# Designing an antibody Fv against a Leuconostoc bacteriocin immunity protein

The most distinctive residue of this site was a phenylalanine at the very end of the target chain, offering an aromatic ring beside a largely helical surface rich in charged side chains. The target was a bacteriocin immunity protein from Leuconostoc, and the binder was an antibody Fv. All structures and outcomes described here were computed, and none came from an experiment.

Target sequence: MKGLVLDMKENNILSDINKLLADNISQDEREILSHAKKELEKKSSFPRIISDLRGELTPLAVSQKLSKNVGTLYLKINSHEFQSKNFGGGLIMGWGQTF

Starting design: VH: EVQLQESGPSLVKPSQTLSLTCSVTGDSITTFLWSWIRKFPGNKLEYMGYIDYSGSTYYHPSLKSRISITRDTSKNQYYLQLNSVTTEDTATYYCARILYSYWGQGTSVTVSS VL: DIVLTQSPATLSVTPGDSVSLSCRASQSISGKLHWYQQKSHESPRLLIKYADILASGIPSRFSGSGSGTDFTLSINSVETEDFGMYFCQQSRSNPRTFGGGTKLEIK

Binder residues carry the prefix H: for the heavy chain or L: for the light chain, and residues without a prefix belong to the target. Numbering is sequential along each chain and follows no antibody scheme. Each trial was made on the running best, which at first was the starting design.

## The light-chain loops and the aromatic contacts

Trial 1 examined L:S30T, and predicted binding was diminished by it. In CDR-L1, L:S30 had formed a hydrogen bond to H35 through its backbone. Threonine has the same backbone, yet the variant could not be placed reliably on the target. Its branched side chain may have disturbed the loop, but the contacts did not settle the cause. The serine stayed.

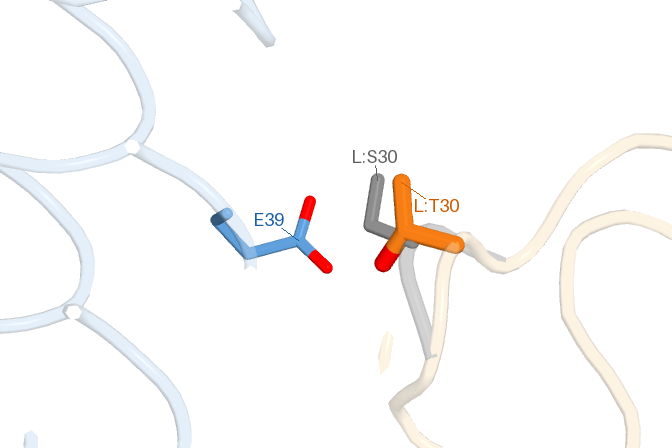
L:S30T is shown with target E39, with the old side chain in gray, the new one in orange and the target's residues in blue. Here and below, any dashes link polar atoms that lie close in one sampled model; a bond that most other predictions lack is treated as absent in the text.

Trial 2 combined H:F32S, H:Y50F, H:Y100W and L:R96L. According to the prediction, this variant bound far worse than the running best. H:F32 had rested against P59, L60 and K65, and H:Y100 against D28, while H:Y50 had no consistent partner. L:R96 in CDR-L3 had lain against T98 and the terminal F99 and formed hydrogen bonds to their backbone, which a leucine side chain cannot do. No dependable structure of the complex emerged, and no single substitution could be blamed. None was kept.

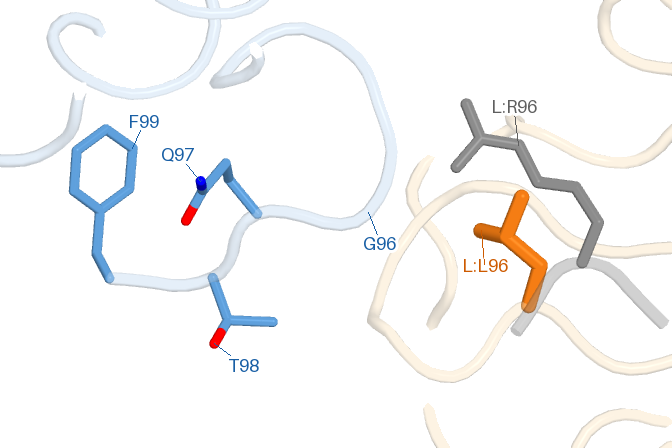
L:R96L is shown with target G96, Q97, T98 and F99.

In trial 3, making L:Y50N was predicted to leave binding much poorer. This CDR-L2 tyrosine had pressed against H35 and E56 and formed a hydrogen bond to E56. Asparagine can also form hydrogen bonds, but it is shorter and has no ring, so it probably supplied neither the reach nor the surface. The variant's position on the target was uncertain, and the tyrosine was retained.

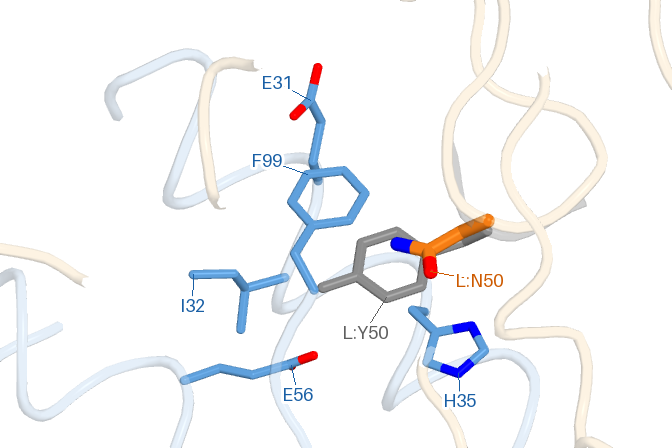
L:Y50N is shown with target E31, I32, H35, E56 and F99.

## The charged helical face

Trial 4 placed H:Y53I, H:Y100R, L:G31H and L:D52W on the binder, and predicted binding went far down against the running best. H:Y53 in CDR-H2 had covered T58, V62 and W95, H:Y100 had met D28, and L:G31 had only grazed H35. L:D52 had formed a salt bridge with K38, a pairing unavailable to tryptophan. Arginine near the acidic D28 might seem suitable, but with no trustworthy model of the complex its effect could not be separated from the others. The set was discarded.

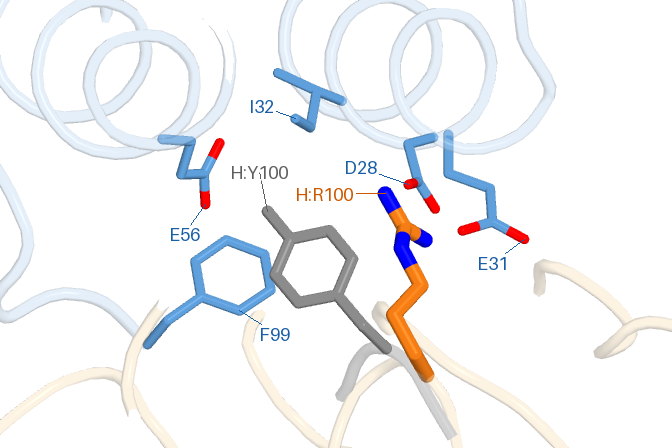
H:Y100R is shown with target D28, E31, I32, E56 and F99, with the variant laid onto the earlier design's pose.

In trial 5, the binder carrying H:L33H, H:Y53G, H:L99E and L:K32S showed a large loss of predicted affinity compared with the running best. H:L33 had touched P59, H:Y53 had covered the patch around V62, and H:L99 had touched F99. L:K32 had lain against H35 and formed salt bridges with the target's D52 and E56. The variant found no settled placement. Removing a positive charge and adding a negative one near an acidic surface plausibly hurt, as could losing the tyrosine ring, but these effects were not isolated. The running best stood.

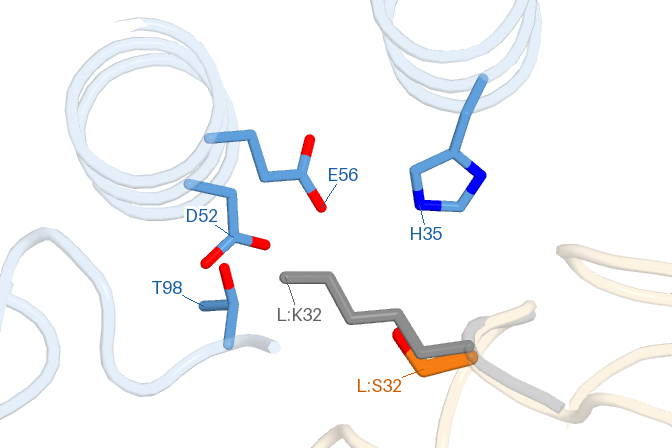
L:K32S is shown with target H35, D52, E56 and T98, with the variant laid onto the earlier design's pose.

Trial 6 examined L:I53R, which greatly diminished predicted binding. The CDR-L2 isoleucine had sat against E31. An arginine could in principle pair with that glutamate, but the complex became too uncertain to show any such bond. L:K49 already paired with E31, and the target's R30 and K38 were nearby, so extra positive charge may have been unwelcome at this spot. The isoleucine stayed.

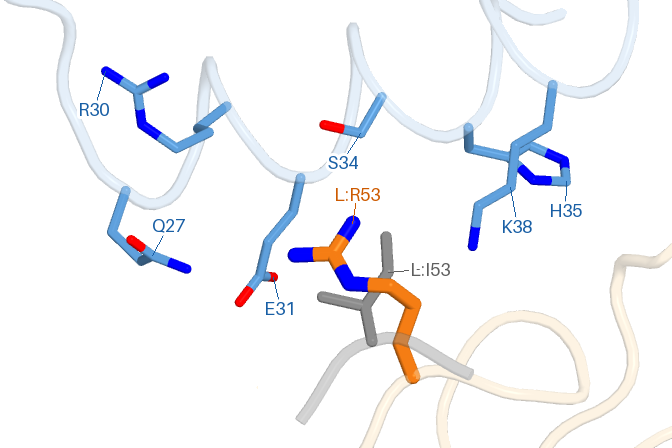
L:I53R is shown with target Q27, R30, E31, S34, H35 and K38.

## CDR-H1 and the patch around P59

According to the prediction in trial 7, the H:F32I variant bound far worse than the running best. The phenylalanine had spanned P59, L60 and K65, whereas the isoleucine variant had no well-defined binding position. Both side chains are hydrophobic, which suggested that the site needed the flat shape and reach of the ring as well. The substitution was dropped.

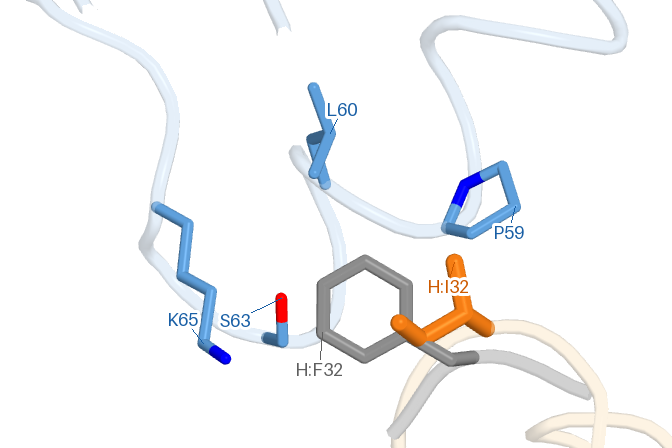
H:F32I is shown with target P59, L60, S63 and K65.

In trial 8, making H:F32K, H:L33T, H:Y50E and L:S91T together was expected to give much poorer binding. H:F32 and H:L33 had both met P59, L:S91 had touched F99, and H:Y50 had made no lasting contact. The new contacts could not be read with confidence. Lysine in place of the ring could have brought a like charge toward K65, although any of the other changes might have contributed. None was carried forward.

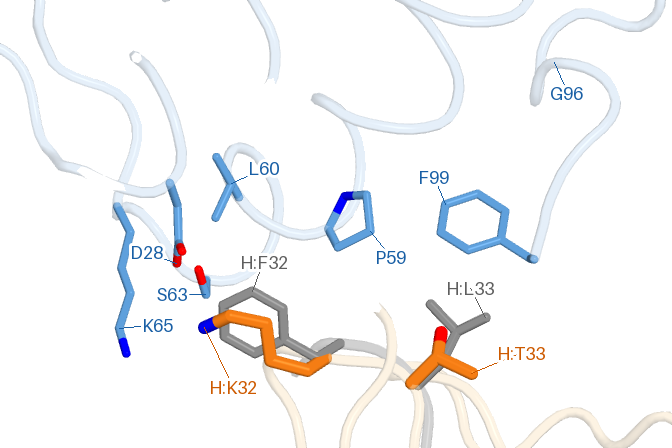
H:F32K and H:L33T are shown with target D28, P59, L60, S63, K65, G96 and F99.

## The CDR3 loops and their neighbours

Trial 9 put L:R92N on the binder, and predicted binding was roughly flat against the running best. The CDR-L3 arginine had lain against R48, bringing two positive charges together. Asparagine removed that pairing and formed hydrogen bonds to R48 through its side chain and backbone. However, L:K32 now sat close to R48, so the repulsion may only have moved. The starting design remained the running best.

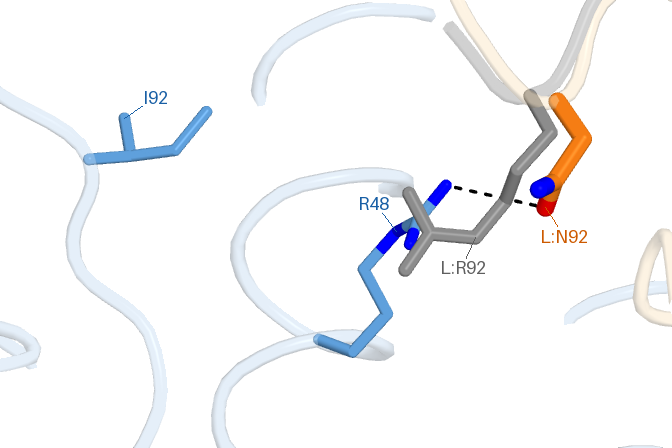
L:R92N is shown with target R48 and I92.

In trial 10, the binder carrying H:L99R showed a gain in predicted affinity over the running best. The CDR-H3 leucine had touched F99. Arginine kept that contact, added one with I32, formed salt bridges with E31 and E56, and donated a hydrogen bond to the backbone of D28. Its long aliphatic stem and charged tip appeared to suit a place where hydrophobic and acidic residues met. This variant became the running best.

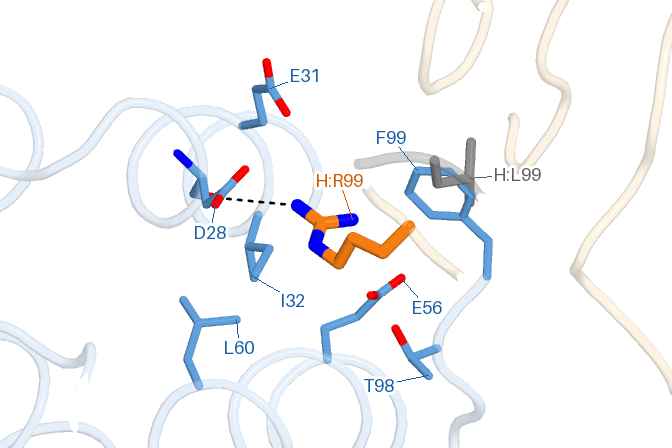
H:L99R is shown with target D28, E31, I32, E56, L60, T98 and F99.

Trial 11 examined H:T31S, H:I98H, H:Y100H and L:A55S, and together they enhanced predicted binding. H:S31 touched S63 as the threonine had, and L:S55, like the alanine, had no regular partner. H:I98 had touched F99, whereas H:H98 lay against P59 and T98 and formed a hydrogen bond to T98. H:Y100 had been hydrogen-bonded to D28, whereas H:H100 lay against F99 and bonded to its backbone. H:R99 also gained a salt bridge with D28.

Histidine offers a compact ring with polar nitrogens, which may have suited the target's tail, but no substitution could be credited alone. All four entered the running best.

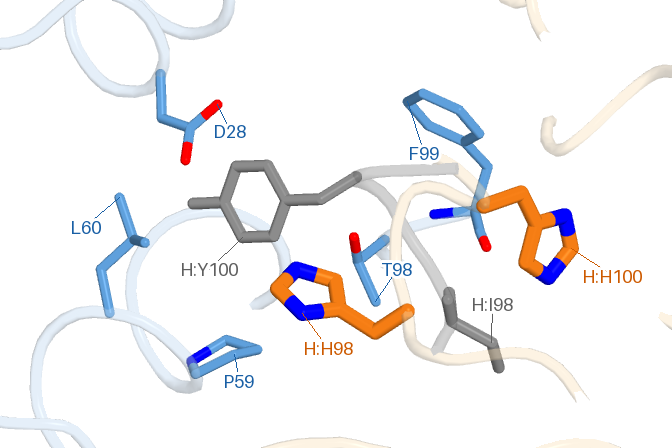
H:I98H and H:Y100H are shown with target D28, P59, L60, T98 and F99.

Trial 12 combined H:F32I, H:H98P, L:G31F and L:S91G. According to the prediction, the variant bound far worse than the running best. H:F32 had been resting on P59, S63 and K65, H:H98 on P59 and T98, and L:S91 on F99, while L:G31 had just brushed H35. No reliable arrangement replaced these contacts. H:F32I had been harmful alone in trial 7 and was a likely contributor, although proline and the two glycine exchanges could also have reshaped the loops. The set was rejected.

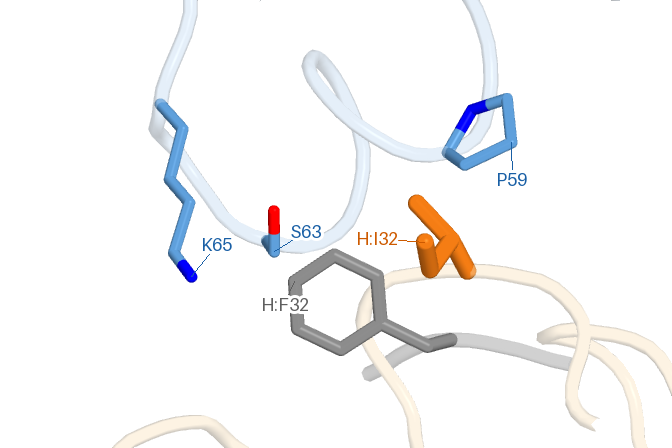
H:F32I is shown with target P59, S63 and K65.

In trial 13, making H:S101R was predicted to give better binding. The CDR-H3 serine had made no stable contact, but the longer arginine reached D28 and E31 and formed salt bridges with both. Elsewhere, H:R97 gained a salt bridge with D28 and the backbone of L:Y50 bonded to K38, while H:L33 and H:H98 lost their contacts with T98. The fuller pairing with the acidic patch apparently outweighed those losses, and the variant became the running best.

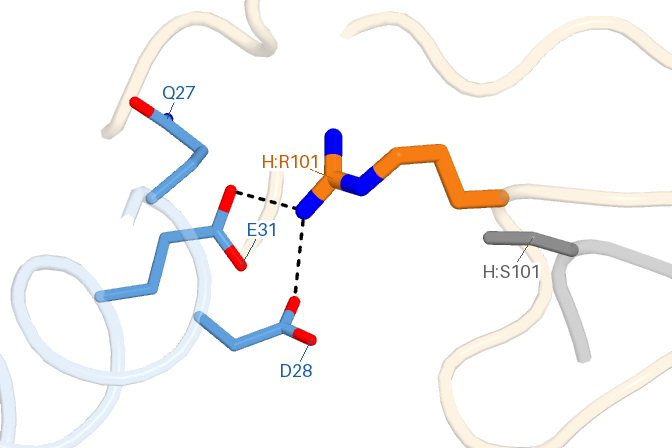
H:S101R is shown with target Q27, D28 and E31.

Trial 14 placed H:L33Y on the binder, and predicted binding stayed about level with the running best. The CDR-H1 leucine had touched P59 and F99, while tyrosine touched only P59. The position seemed to tolerate a larger side chain without profiting from it, and the leucine was kept.

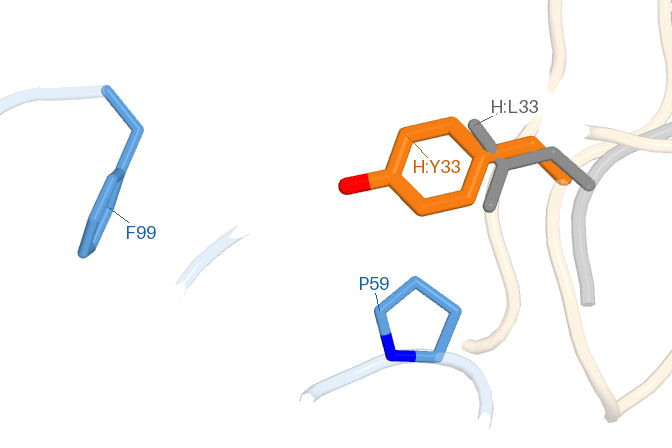
H:L33Y is shown with target P59 and F99.

In trial 15, the binder carrying H:R99L showed a large loss of predicted affinity compared with the running best. Leucine still touched D28 but lost the arginine's contact with I32 and its salt bridges with D28, E31 and E56. H:F32 also lost S63, and H:H98 lost P59. Salt bridges from H:D27 to K65 and from L:K49 to E31 returned, as did the contact of H:Y53 with T58, but they apparently did not compensate. This reversal supported the reading of trial 10, and the arginine stayed.

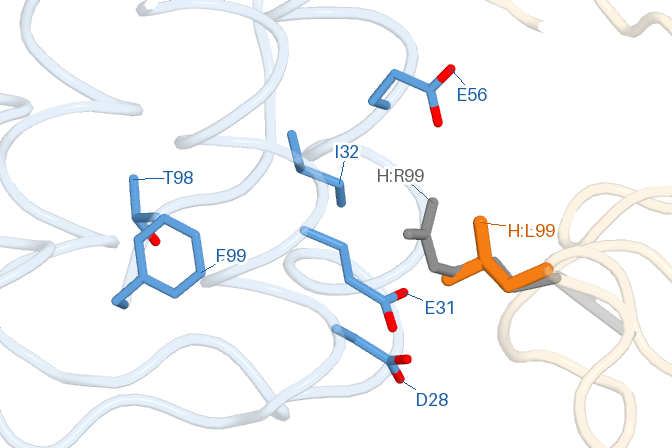
H:R99L is shown with target D28, E31, I32, E56, T98 and F99.

## What the site asked of a binder

The overall best was the design from trial 13, carrying H:T31S, H:I98H, H:L99R, H:Y100H, H:S101R and L:A55S. It was predicted to bind far better than the starting design, although its interface was modelled with only moderate confidence.

Final design: VH: EVQLQESGPSLVKPSQTLSLTCSVTGDSITSFLWSWIRKFPGNKLEYMGYIDYSGSTYYHPSLKSRISITRDTSKNQYYLQLNSVTTEDTATYYCARHRHRYWGQGTSVTVSS VL: DIVLTQSPATLSVTPGDSVSLSCRASQSISGKLHWYQQKSHESPRLLIKYADILSSGIPSRFSGSGSGTDFTLSINSVETEDFGMYFCQQSRSNPRTFGGGTKLEIK

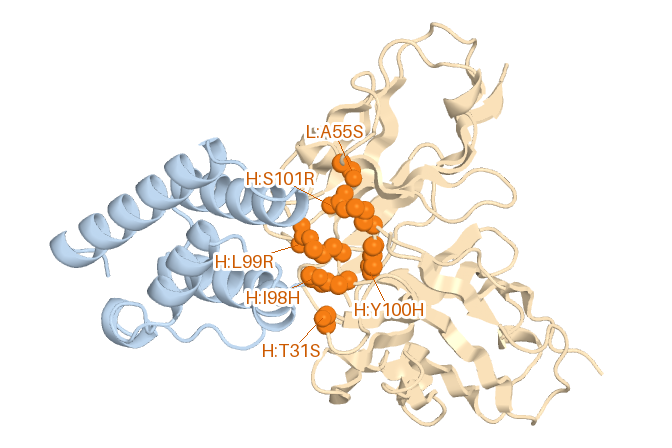
The whole final complex is shown with the target in pale blue, the binder in pale orange and the side chains that differ from the start as orange spheres.

The predictions favored long, positively charged side chains on CDR-H3 facing the acidic patch of D28, E31 and E56. Single substitutions supported arginine at both H:99 and H:101, and H:R97 joined them at D28. The predictions also favored keeping the aromatic rings of H:F32, against L60, S63 and K65, and of L:Y50, against H35 and E56.

In the best model, F99 was surrounded by side chains including H:L33, H:Y47, H:Y50, H:H98 and H:H100, while L:R96 held the backbone of the target's tail. L:K32 paired with the target's D52 and E56, and L:D52 with K38. These residues were not tested singly, apart from H:L33, so their individual worth was less certain. Tyrosine at H:33 and asparagine at L:92 made little predicted difference.

The predictions argued against smaller, non-aromatic replacements for H:F32 or L:Y50, against leucine at H:99, and against threonine at L:30. They also disfavored arginine at L:53, even beside E31: added positive charge was rewarded where it reached the acidic patch from CDR-H3.